Mutating a minibinder against an Achromobacter DUF551 protein

The target is a DUF551 domain-containing protein from Achromobacter. Its binding site combines loops rich in hydrophobic residues, parts of strands, and helical residues including tyrosines and arginines.

Target sequence: MPGSNWICGTKPPHRQGFYETEFNTGETEVTMYSILGWMPPAHRGYVVRWRPLEPAVEQAEIERYLYYRREGRGHS

Starting binder, a 91-residue helical design: MSKREKYKKLLNTILIALDFHGLDLEEMERNAEKYAKENGIDEDVLDLGRRILRELMKFEKENGVNPDSKKYRREIRRLKRMVRKKLKELD

All structures here, and all judgments of whether a mutation helps or harms binding, are computed rather than measured. Each mutant is compared with its parent, the best design so far. Residues belong to the binder unless labelled as the target's.

We begin with Phe20 to Ile and Arg81 to Ser. In summary, the prediction is a setback. Phe20, in helix 1, rests against target Met39 and Tyr65, while Arg81 has no lasting contact. The mutant cannot be placed reliably on the target, so its contacts offer no explanation.

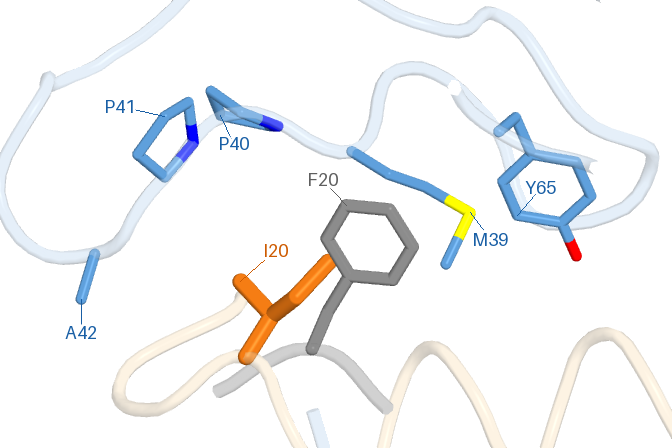
Phe20 to Ile near target Met39 and Tyr65, with the old side chain gray, the new one orange and target residues blue. Only one of the repeated predictions is pictured each time, with dashes for its possible hydrogen bonds; the discussion ignores those that don't recur across predictions.

The mutant with Ala17 to Trp and Lys80 to Asn is expected to bind far more weakly than the parent. Ala17 just reaches target Leu36 and Met39, and Lys80 has no steady partner. No convincing complex emerges, perhaps because tryptophan needs more room than this spot offers.

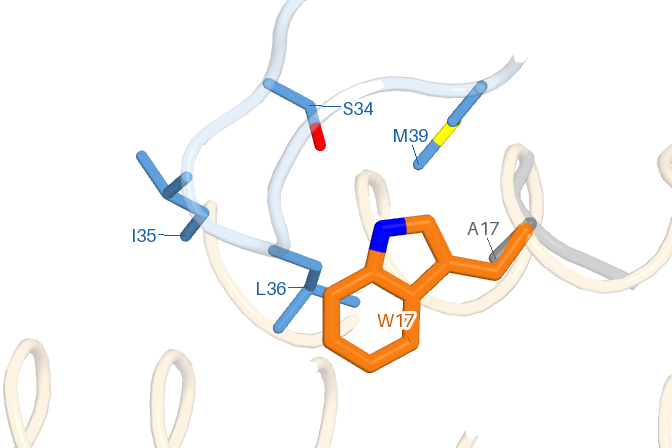
Ala17 to Trp, overlaid on the parent's pose, near target Leu36 and Met39.

With Leu10 to Ile and Thr13 to Val, affinity is estimated to be lower than the parent's. Both original residues touch target Ile35, and Thr13 also meets target Leu36 and hydrogen-bonds to target Gln16. The mutant's placement is uncertain. Valine lacks threonine's hydroxyl, but either mutation could be responsible.

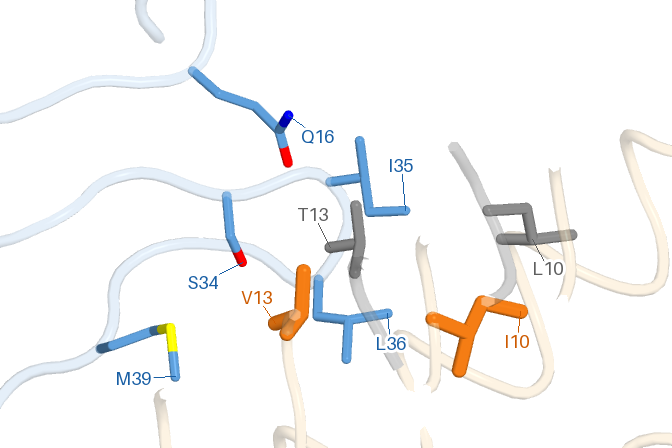
Thr13 to Val and Leu10 to Ile near target Gln16, Ile35 and Leu36.

For Lys9 to Asp with Glu60 to Val, the computed result is weaker binding. Lys9 lies against target Ile35, whereas Glu60 makes no regular contact. There is no dependable model of the complex, though aspartate may be too short to replace lysine's hydrocarbon stem.

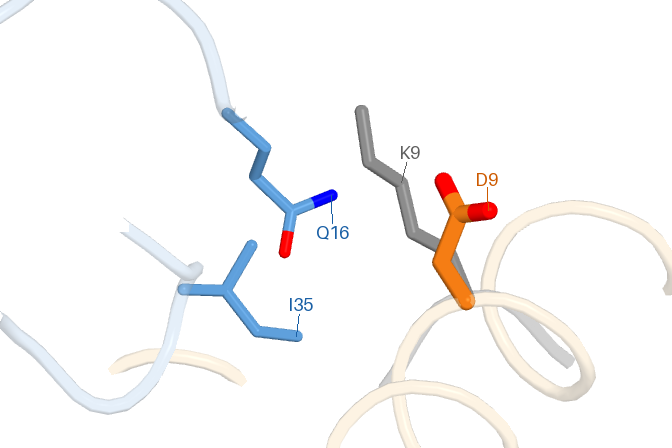
Lys9 to Asp beside target Gln16 and Ile35.

Leu10 to Phe, Leu15 to Ile and Asp19 to Trp add up to a large predicted setback. In the parent, Leu10 meets target Ile35, Leu15 grazes target Arg69, and Asp19 grazes target Tyr65, Arg69 and Arg73. The mutant finds no clear binding position, possibly because the new aromatic rings crowd helix 1's surroundings.

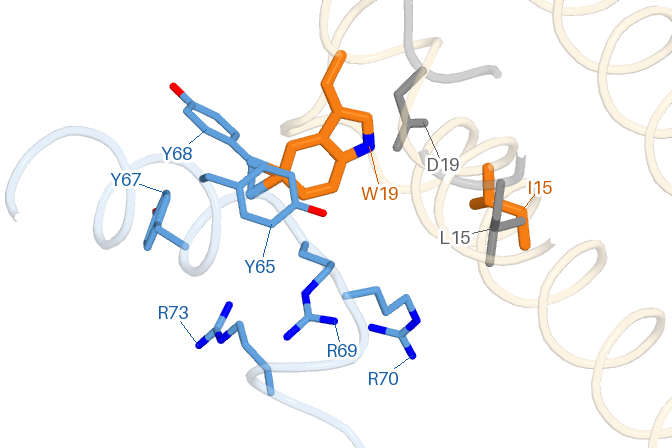
Asp19 to Trp and Leu15 to Ile near target Tyr65, Arg69 and Arg73.

Changing Ile16 to Lys and Phe20 to Val is expected to leave binding far weaker than the parent's. Between them, the original side chains cover target Met32, Met39 and Tyr65. No reliable pose remains. Bringing a charge to this hydrophobic patch while shrinking its neighbor is a plausible cause.

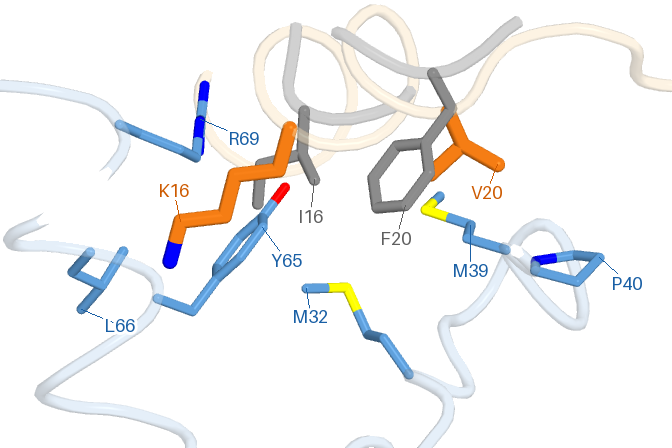
Phe20 to Val and Ile16 to Lys, overlaid on the parent's pose, near target Met32, Met39 and Tyr65.

With Ala17 to Ser and Lys80 to Tyr, estimated affinity stays close to the parent's. Ser17 sits against target Met39, which alanine only brushed, while Met28 loses its contact there. Tyr80 skims target Arg69. Position 17 apparently tolerates another small residue, but the starting design remains the parent.

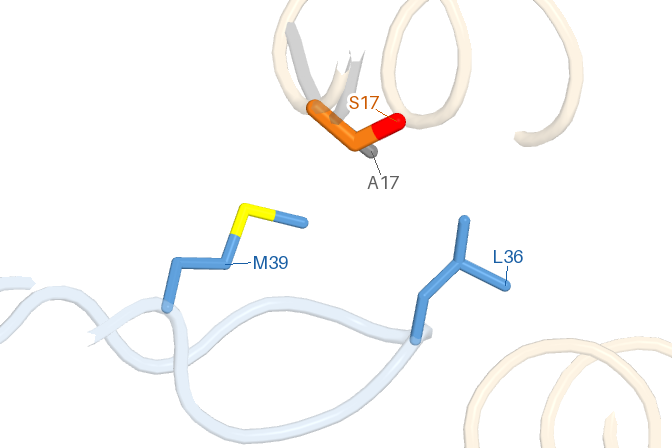
Ala17 to Ser beside target Leu36 and Met39.

For Met28 to Ile with Arg81 to Ser, the computed result is tighter binding. Met28, in helix 2, touches target Leu36 and Met39, and Ile28 keeps only the latter. The binder shifts: Lys9 and Leu10 ease off target Ile35, Leu10 meets target Leu36, and Asp19 settles against target Tyr65 and Arg69. Ser81 has no steady contact, so the shorter, branched isoleucine is the likelier cause, though it is not tested alone. Both mutations carry forward.

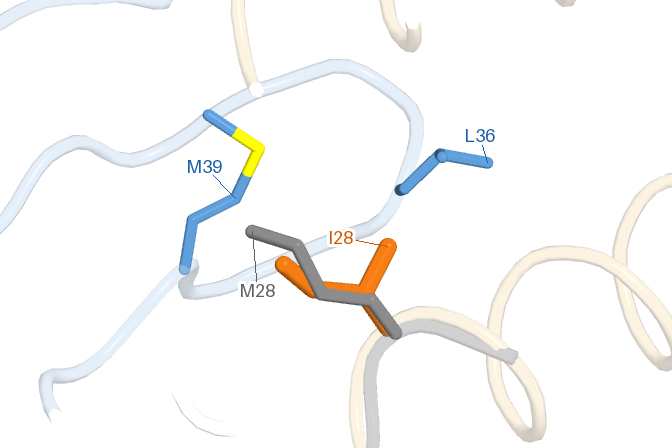
Met28 to Ile near target Leu36 and Met39, with the old binder overlaid on the new pose.

Leu23 to Glu, Tyr35 to Asp and Lys80 to Ile amount to a large predicted setback. In the new parent, loop residue Leu23 covers target Met39, and Tyr35 covers target Ile35 and Leu36. Lys80 touches target Gly72 and hydrogen-bonds to the backbone of target Arg69. The mutant has no trustworthy pose, plausibly because two carboxylates would face hydrophobic surface.

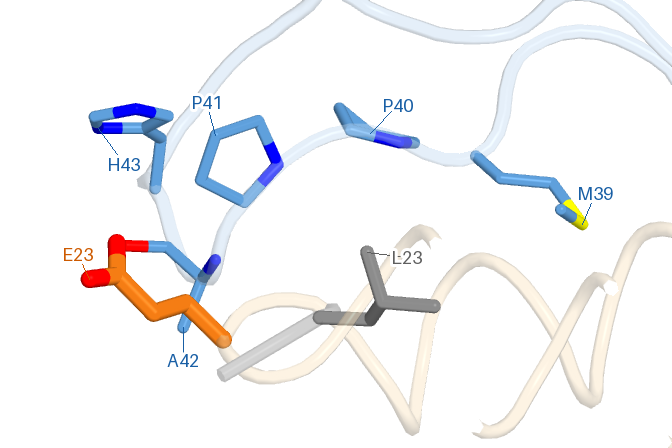
Leu23 to Glu, overlaid on the parent's pose, near target Met39 and Pro40.

With Thr13 to Asp and Leu23 to Ala, affinity is estimated to fall below the parent's. In a shifted pose, Asp13 keeps threonine's packing and adds hydrogen bonds to target Gln16 and the backbone of target Ile35. Lys9 and Asp19 gain hydrogen bonds too. However, Ala23 gives up target Met39 and only brushes target Pro40, while Ile16 loses target Tyr65. The extra hydrogen bonds seem not to repay the lost packing.

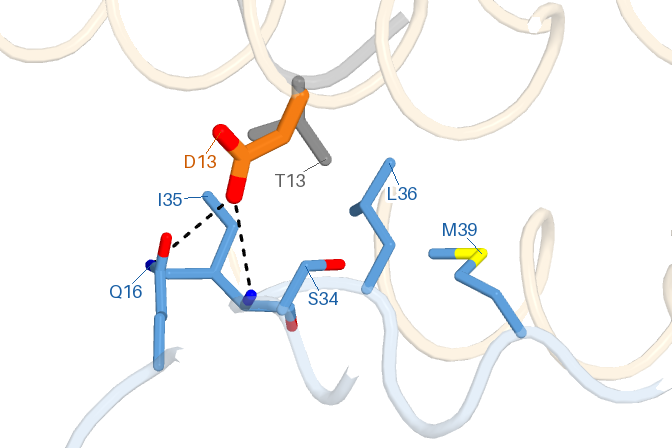
Thr13 to Asp near target Gln16, Ile35 and Leu36.

For Leu23 to Tyr, Asn31 to Tyr and Pro67 to Phe, the computed result is much weaker binding. Leu23 normally meets target Met39, Asn31 hydrogen-bonds to the backbone of target Leu36, and Pro67 leans on target Tyr68. The mutant cannot be positioned with confidence, and these close contacts may leave little room for rings.

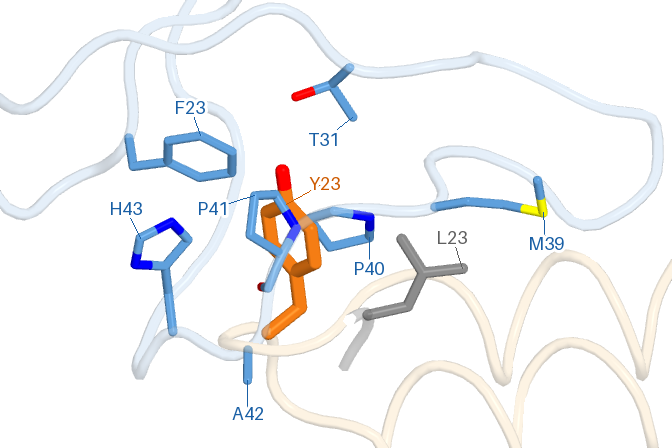
Leu23 to Tyr, overlaid on the parent's pose, near target Met39, Pro40 and Ala42.

The mutant with Tyr7 to Gln, Ile16 to Leu and Leu53 to Phe is expected to bind far more strongly than the parent. Leu16 keeps isoleucine's partners, target Met32 and Tyr65. Phe53 newly grazes target Leu36, and position 7 still has no steady contact. As the pose shifts, Asp19 hydrogen-bonds to target Tyr65, Lys9 regains target Ile35 and Ile28 reaches target Leu36, although Leu10, His21 and Asp24 lose contacts. Leucine's different branching may fit better, or the other mutations may adjust the helices. All three enter the new parent.

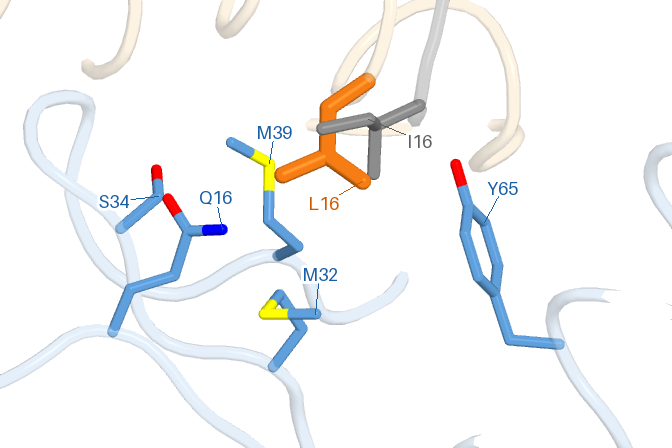
Ile16 to Leu near target Met32, Met39 and Tyr65.

The verdict on Leu10 to Ala with Leu23 to Met is a large predicted setback. Leu10 only skims target Ile35 and Leu36 in this parent, and Leu23 lies on target Met39. No credible pose results, and the contacts do not explain so large a loss.

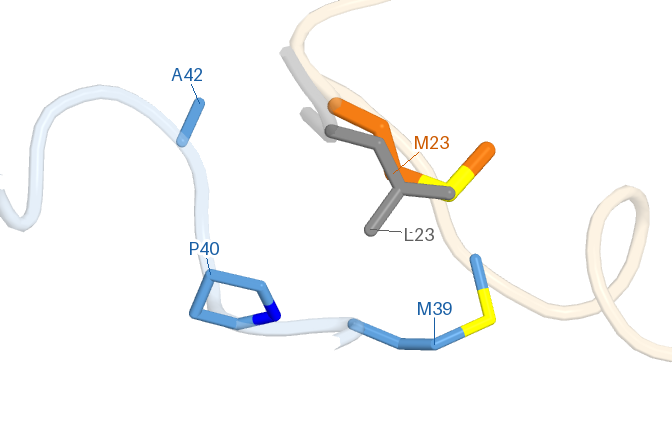
Leu23 to Met near target Met39, Pro40 and Ala42.

Combining Thr13 to Val, His21 to Met and Asn31 to Val is expected to weaken binding greatly. Thr13 rests on target Ile35 and Leu36, His21 brushes target Pro41, and Asn31 hydrogen-bonds to the backbone of target Leu36. The new arrangement is unresolved, but valine's side chain cannot make that bond, which may contribute.

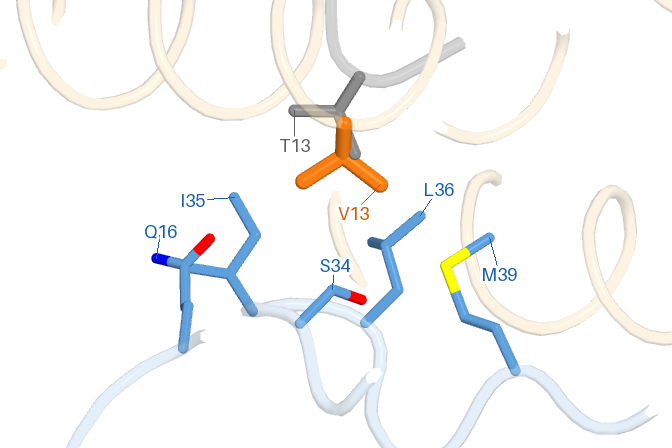
Thr13 to Val near target Gln16, Ile35 and Leu36.

With Asp19 to Ser, Gly22 to Glu and Arg73 to Glu, estimated affinity is far below the parent's. Ser19 loses aspartate's hold on target Tyr65 and Arg69. Glu22 trades glycine's backbone hydrogen bond with target Ala42 for a bond to target His43, while position 73 has no stable contact either way. Serine may be too short, and the loop may need glycine's flexibility.

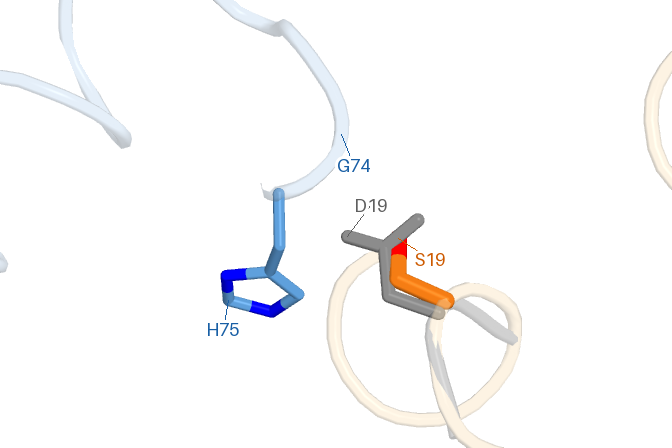
Asp19 to Ser with target Gly74 and His75, the old binder overlaid on the new pose.

For Leu16 to Val with His21 to Tyr, the computed result is much weaker binding. Val16 keeps target Met32 but loses target Tyr65. Tyr21 grazes target Pro41, as histidine did, and also target Tyr68. Asp19 gains a salt bridge to target Arg69, apparently too little to compensate. Valine's shorter reach is a reasonable suspect.

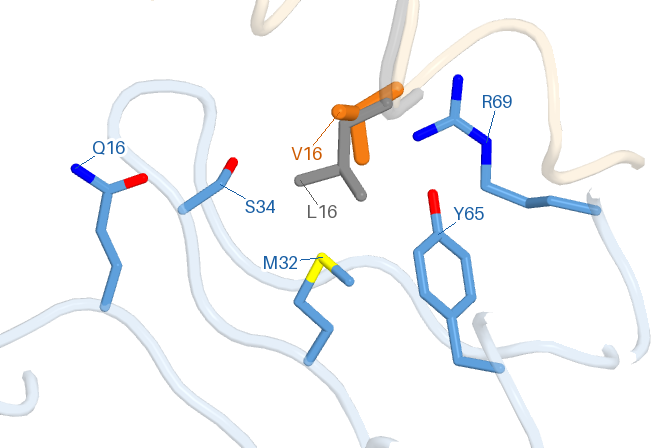
Leu16 to Val near target Met32 and Tyr65.

Phe20 to Ile with Leu56 to Gly comes out as a predicted improvement. Phe20 covers target Met32, Met39 and Tyr65. In a shifted pose, Ile20 meets target Phe18 and Met32, and its backbone hydrogen-bonds to target Arg64. Leu16 picks up target Met39, and Asp19 gains target Tyr68 while losing its hydrogen bond to target Tyr65. Position 56 has no steady contact before or after. Ile20 fared worse earlier, with another parent and companion mutation, so its value seems to depend on context. Both mutations are kept.

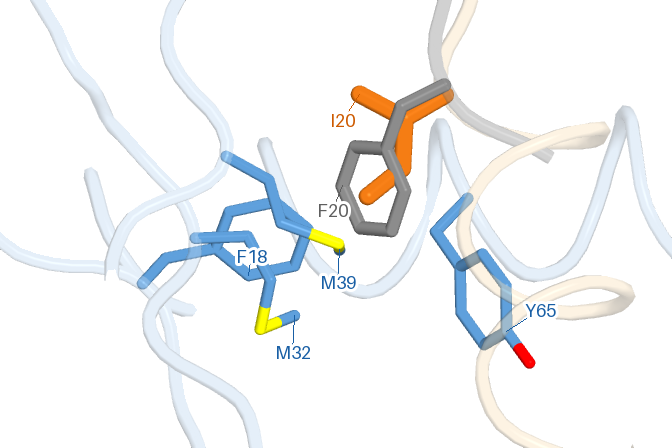
Phe20 to Ile near target Phe18, Met32, Met39 and Tyr65, with the old binder overlaid on the new pose.

The mutant with Asp19 to Val and Pro67 to Lys is expected to bind far more weakly than the parent. Asp19 lies against target Tyr65, Tyr68 and Arg69, and Pro67 against target Tyr68. Neither replacement holds a contact, and the binder shifts so that Ile20 leaves target Phe18 and Met32. The original pair may steady the binder against the target helix.

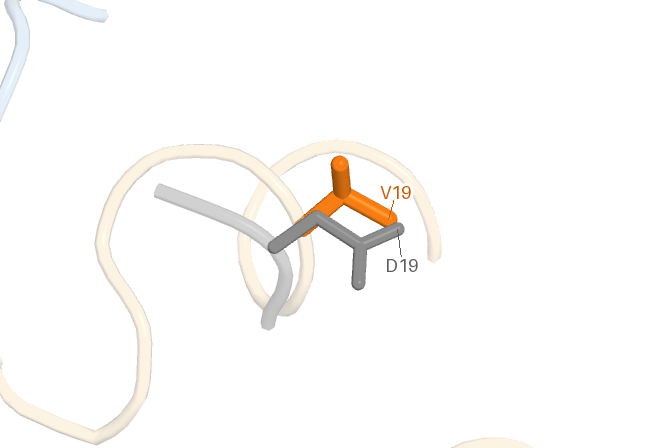
Asp19 to Val, with the old binder overlaid on the new pose and no target residue near enough to draw.

The best design therefore carries Tyr7 to Gln, Ile16 to Leu, Phe20 to Ile, Met28 to Ile, Leu53 to Phe, Leu56 to Gly and Arg81 to Ser. It is predicted to bind far better than the starting design, through a confidently modelled interface.

Final sequence: MSKREKQKKLLNTILLALDIHGLDLEEIERNAEKYAKENGIDEDVLDLGRRIFREGMKFEKENGVNPDSKKYRREIRRLKSMVRKKLKELD

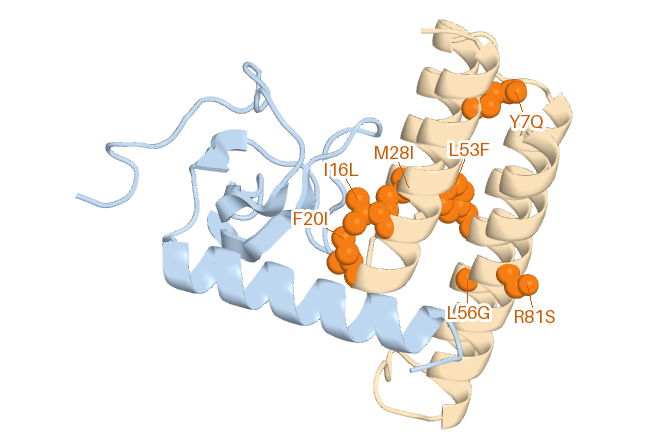
The final complex, with the target pale blue, the binder pale orange and side chains that differ from the start as orange spheres.

The predictions favor a hydrophobic center, with Leu16, Ile20, Leu23 and Ile28 together covering target Phe18, Met32, Met39 and Tyr65, and a small residue at position 17. Beside it, Lys9, Leu10, Thr13 and Tyr35 cover target Ile35 and Leu36. They also favor keeping Gly22 and Asn31, which hydrogen-bond to the target's backbone, and Asp19 and Pro67, which lie against its helix.

They disfavor charges at positions 16, 23 and 35, bulky rings at 17, 19, 23 and 31, and shorter side chains at 16 and 23, even when polar contacts appear elsewhere. Because every mutant combines mutations, each of these preferences is an inference, and one that may change with the parent.